The target is the tail fiber assembly protein of Atlantibacter hermannii: MKYAIIENGVVTNIVMWDGQVEGEANPFEGLKLIQVNDEQIGIGYTVKKGNFQPPLPSKEQLVTQAMENKQHLIESVSQYVNNKQWPSKLALGRLNNEEKEAFNKWLDYLDELTKIDPSSSPDIEWPKEPQQQ

The starting binder is a nanobody, numbered sequentially along its chain: QVQLQESGGGLVQAGGSLRLSCTASGRTSRILAMGWFRQAPGKDREFVAAISWYSGSTDNAGSVKGRFTISRDNAKNTVYLQMNSLKPEDTAVYYCAARKSIERRRAEDYDYWGQGTQVTVSS

Every structure and binding outcome here comes from computational prediction, not from measurement.

## Step 1: S55L

Relative to the starting design, our first baseline, S55L makes a far poorer predicted binder. In CDR2, S55 rests against the target's W126 and K128 and hydrogen-bonds to its E129. Leucine adds bulk and removes the hydroxyl, either of which could explain why the variant has no reliable docking position.

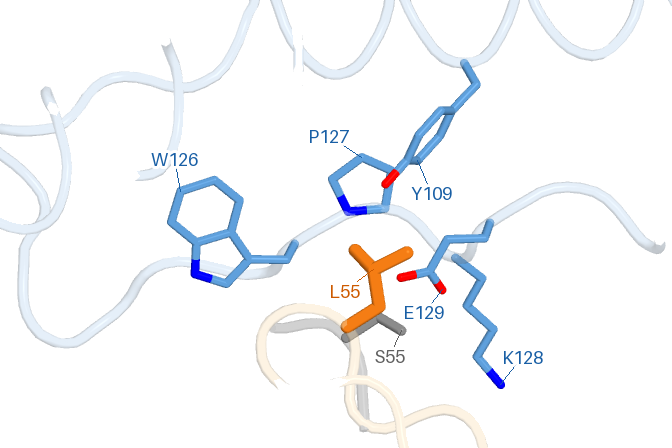
S55L laid onto the baseline pose near target W126, K128 and E129, with the old side chain gray, the new one orange and target residues blue. The close-ups each come from a single predicted structure, whose polar contacts are dashed; a bond that most other predictions lack is treated as absent in the text.

## Step 2: S55R

The S55R variant is predicted to bind less tightly than the baseline. Arginine could in principle pair with the target's E129, but it is long and brings positive charge near the target's K128. Its placement is also uncertain, suggesting that this site favors a small residue.

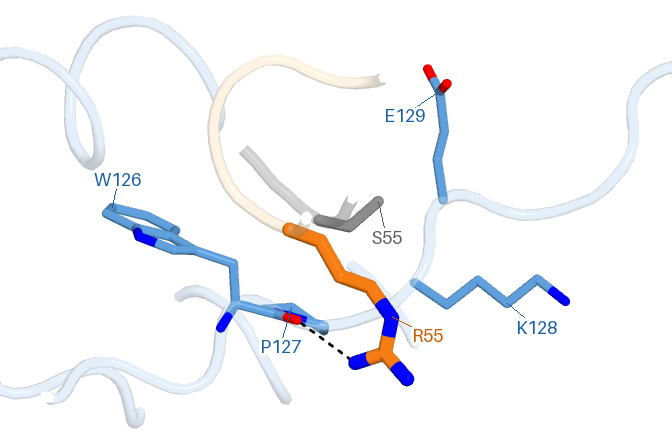
S55R beside target W126, P127, K128 and E129.

## Step 3: R30L + K100Y

The predicted affinity with R30L + K100Y trails the baseline's. R30 in CDR1 lies against the target's H72 and forms two hydrogen bonds to it, while K100 in CDR3 only grazes target H72 and S76. Leucine cannot hydrogen-bond through its side chain, but with no dependable model of the complex, either change could be responsible.

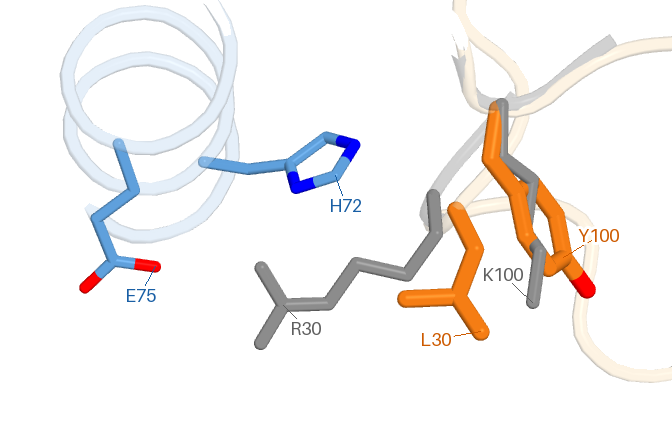
R30L + K100Y laid onto the baseline pose near target H72 and E75.

## Step 4: S52Q + S57R + R104N

S52Q + S57R + R104N yields a poorer binder in the prediction. In the baseline, S52 hydrogen-bonds to the target's E129, S57 brushes target K128 and E129, and R104 contacts target Q132 and the P130 backbone. All three changes thus face one target loop, and together they leave the docking unresolved.

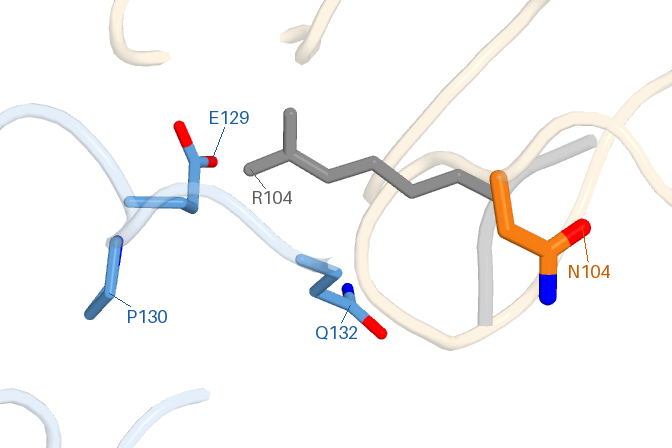
R104N laid onto the baseline pose near target E129, P130 and Q132.

## Step 5: K100E

The K100E variant is expected to bind more tightly than the baseline. Lysine skims the target's H72 and S76, glutamate skims only S76, and the binder's L32 loses its contact with H72. These contacts do not explain the gain, though reversing a charge in an arginine-rich CDR3 may ease repulsion within the loop. K100E enters the baseline.

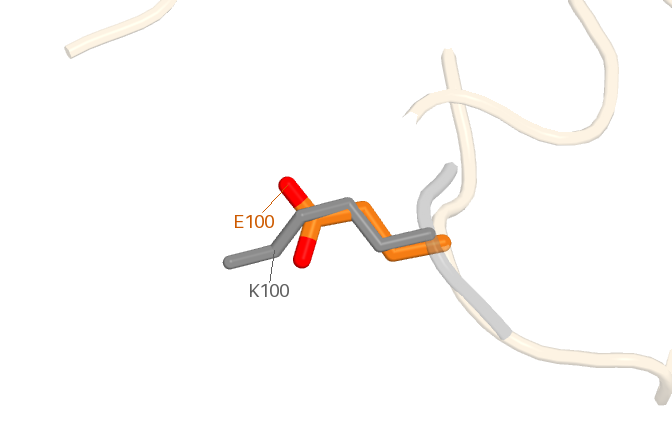
K100E, with no target residue close enough to be drawn.

## Step 6: S52G + E103G

The computed affinity with S52G + E103G falls below the baseline's. S52 gives up its hydrogen bond to the target's E129, and E103 loses both its contact with target Y80 and a salt bridge to target K84. The binder's L32 and E100 gain contacts with target H72, but apparently not enough to offset two missing side chains and possibly looser loops.

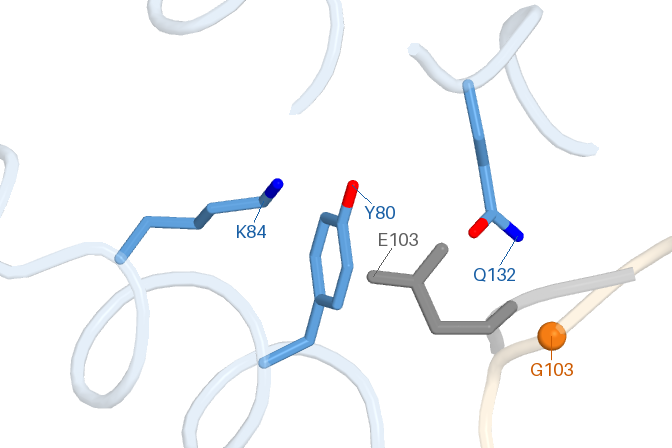
E103G near target Y80, K84 and Q132.

## Step 7: S57R

Relative to the baseline, S57R makes a weaker predicted binder. Where serine hardly reaches the target, arginine hydrogen-bonds to the backbone of target E129 and lies along E129 and Q131. The binder's L32 and R104 also gain contacts, while its E103 loses the salt bridge to target K84. That loss, or the cost of ordering a flexible side chain, may outweigh the additions.

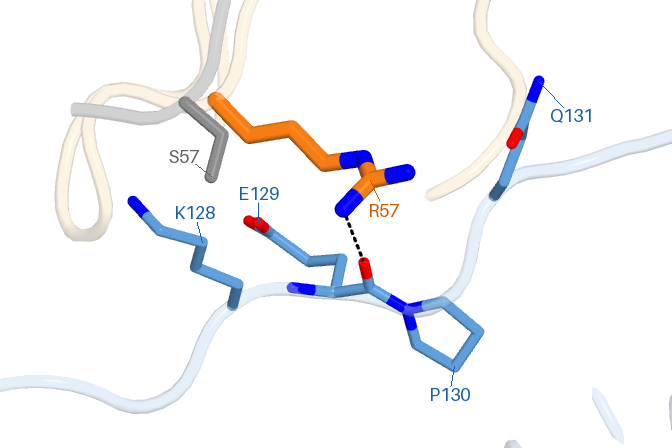
S57R beside target K128, E129, P130 and Q131.

## Step 8: G26F + S55A

The G26F + S55A variant is modelled as binding less tightly than the baseline. Position 26 in CDR1 makes no lasting target contact with either residue. Alanine at 55 still rests against the target's W126 and K128 but cannot hydrogen-bond to E129. Small size alone may therefore be insufficient, although replacing G26 could also strain CDR1.

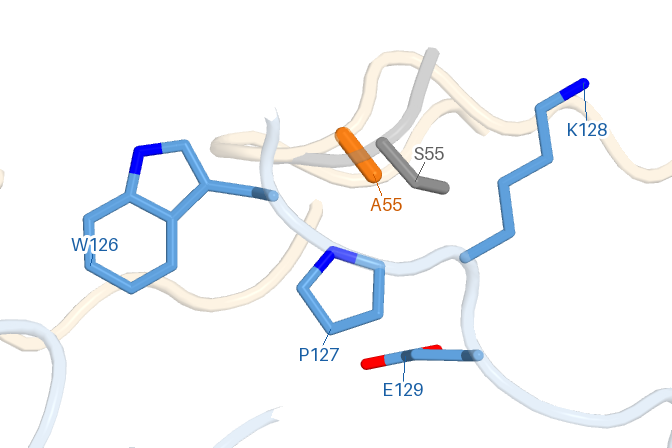
S55A beside target W126, P127, K128 and E129.

## Step 9: Y54L + A107V

The predicted affinity with Y54L + A107V exceeds the baseline's. Leucine keeps tyrosine's contacts with the target's N69 and W126, but drops the hydrogen bond to N69 and the contact with L73. Position 107 in CDR3 stays off the interface. Elsewhere, the binder's L32 and the E100 backbone engage target H72, while E103 loses its bridge to target K84.

A compact hydrophobic residue at 54 may let the binder seat better, but the two changes cannot be separated. Both join the baseline.

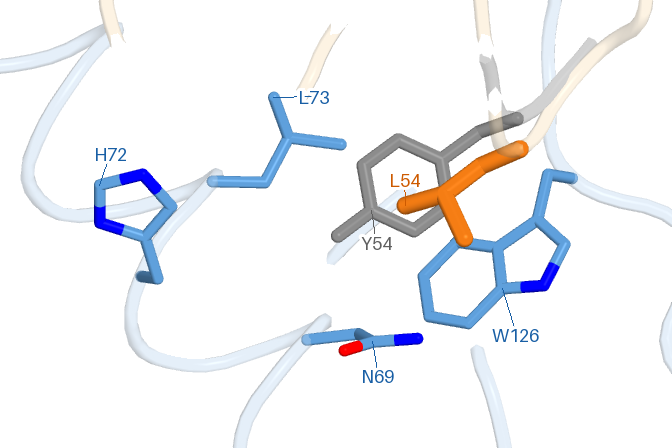
Y54L among target N69, H72, L73 and W126.

## Step 10: I31T + S57T + R99N

I31T + S57T + R99N produces a better predicted binder than the baseline. Positions 31 and 99 have no stable target contact before or after. T57 sits against the target's E129 and hydrogen-bonds to its backbone, as arginine did, but with a short, uncharged side chain.

The surrounding network also rearranges. The binder's R104 forms a salt bridge with target E129, S55 trades its bond to E129 for a backbone hydrogen bond with target K128, and R30 loses one bond to target H72. A better fit to the target loop is plausible, though no single change can be credited. All three are carried forward.

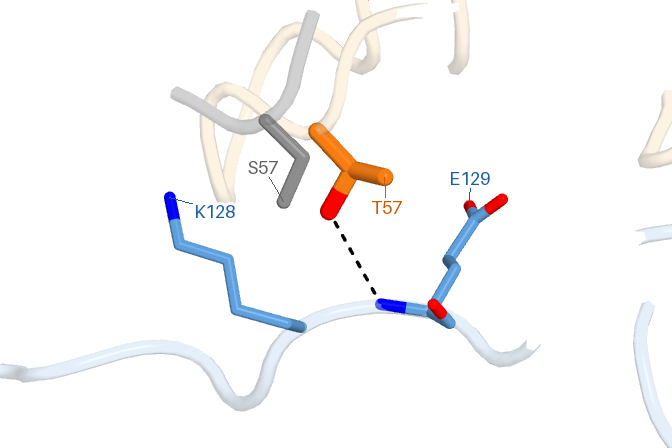
S57T beside target K128 and E129.

## Step 11: S55P + R104Y

The S55P + R104Y variant is predicted to bind far less tightly than the baseline. Proline, which has no backbone NH, touches the target's P127 and K128 but loses serine's W126 contact and hydrogen bond to K128. Tyrosine lies against target Q132 in place of arginine's salt bridge to E129. The binder shifts and its T57 lets go of E129, so much of the polar network on this loop is gone.

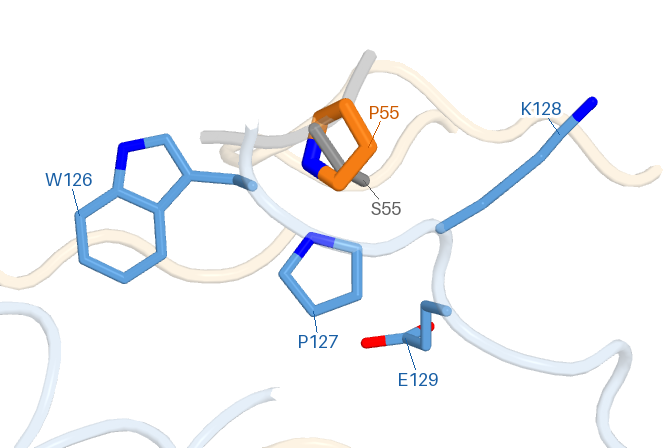
S55P beside target W126, P127, K128 and E129.

## Step 12: S29T + L54M

The computed affinity with S29T + L54M roughly equals the baseline's. S29 in CDR1 rests on the target's E68, whereas threonine hydrogen-bonds to E68 and N69 and touches Q65. Methionine keeps leucine's contacts and adds target L73. Meanwhile, the binder's S55 gains a bond to the target's E129 backbone but leaves W126. The extra contacts bring no clear benefit, and the baseline stays.

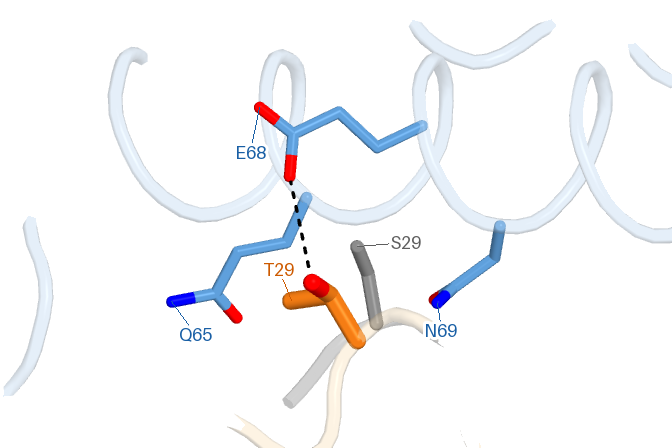
S29T near target Q65, E68 and N69.

## Step 13: R30Y + L32K + E103K

Relative to the baseline, R30Y + L32K + E103K makes a much poorer predicted binder. R30 and L32 normally cover the target's H72, with L32 also reaching L73, while E103 leans on target Y80. The variant cannot be placed with confidence. Lysine may be ill suited both to the hydrophobic L73 and to the neighborhood of target K84, but the individual effects are unknown.

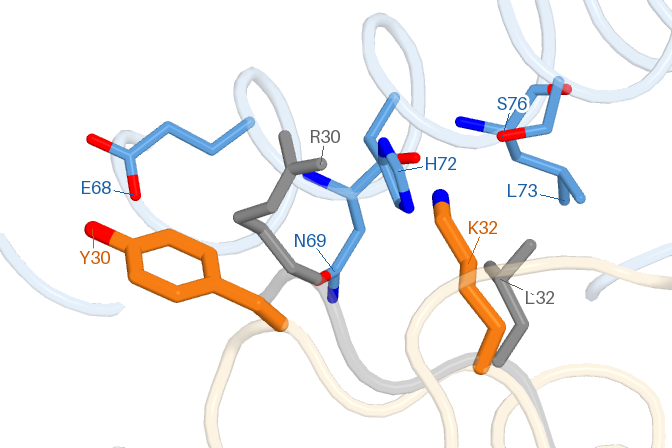
R30Y + L32K laid onto the baseline pose near target N69, H72, L73 and S76.

## Step 14: S52I + R104K

The S52I + R104K variant is expected to bind far more weakly than the baseline. S52 only brushes the target's E129, while R104 forms a salt bridge with it. The binder now docks differently, and neither new residue holds a target contact. Isoleucine may crowd the site, or lysine may keep arginine's charge without matching its reach and bonding geometry.

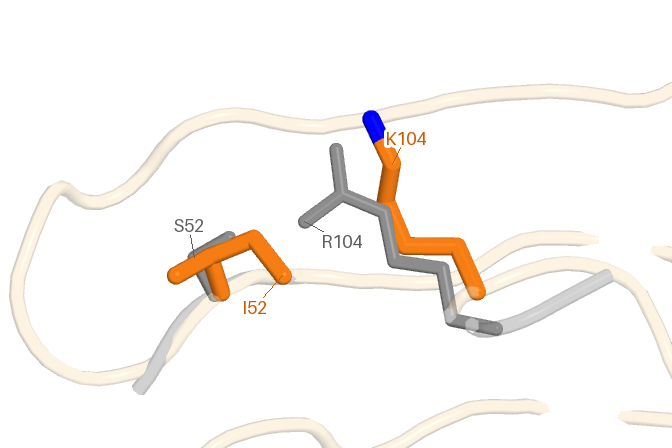
S52I + R104K with the baseline binder laid onto the new pose, and no target residue close enough to be drawn.

## Step 15: I102R

The predicted affinity with I102R falls far short of the baseline's. I102 in CDR3 nestles among the target's S76, V77, Y80 and W106, and makes a backbone hydrogen bond with target Q132. Arginine would push a long, charged group into this largely hydrophobic patch, and no convincing pose emerges. Because this is a single change, it strongly suggests that I102 is an anchor.

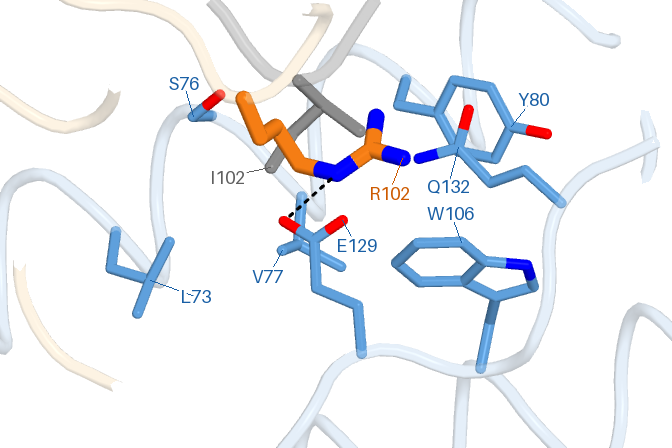
I102R among target S76, V77, Y80, W106 and Q132.

## Step 16: L54V + G56S + I102R

L54V + G56S + I102R gives a far poorer predicted binder than the baseline. L54 normally contacts the target's N69 and W126, G56 grazes target K128, and I102 occupies the hydrophobic patch. The docking is again uncertain. I102R alone causes a similar setback, so we learn little about the two CDR2 changes except that they do not rescue it.

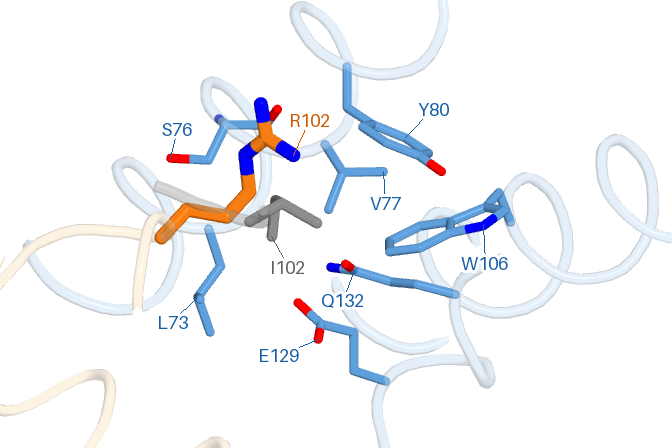
I102R in the triple variant, among target S76, V77, Y80, W106 and Q132.

## What the predictions favor

The best design is the one from step 10, carrying I31T + Y54L + S57T + R99N + K100E + A107V. It has a confidently modelled interface and is predicted to bind far better than the start.

Its sequence is: QVQLQESGGGLVQAGGSLRLSCTASGRTSRTLAMGWFRQAPGKDREFVAAISWLSGTTDNAGSVKGRFTISRDNAKNTVYLQMNSLKPEDTAVYYCAANESIERRRVEDYDYWGQGTQVTVSS

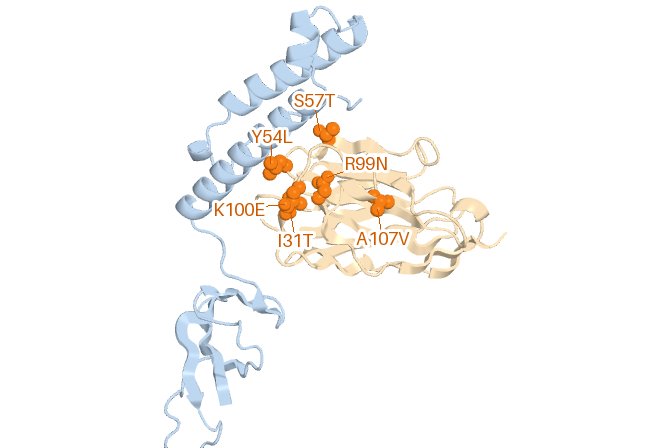
The final complex, with the target pale blue, the binder pale orange and the side chains that differ from the start as orange spheres.

On the target's helices, the predictions favor a hydrophobic anchor at binder position 102, with isoleucine against S76, V77, Y80 and W106, and the neighboring E103 on Y80. The binder's R30 and L32 cover target H72, with L32 extending to L73. Glutamate is preferred to lysine at 100, although its final contact is through the backbone. At 54, a medium-sized hydrophobic residue, leucine or perhaps methionine, spans target N69 and W126.

Along the target's W126–E129 loop, the favored residues are small and polar: serine at 55, threonine at 57 and probably serine at 52. The binder's R104 complements them by pairing with target E129.

The clearest things to avoid are arginine at 102, leucine or arginine at 55, and arginine at 57. Replacing R30, L32, S52, E103 or R104 also looks risky, though those changes appear only in combinations. Added contacts alone are a poor guide, since they can accompany unchanged or weaker predicted binding.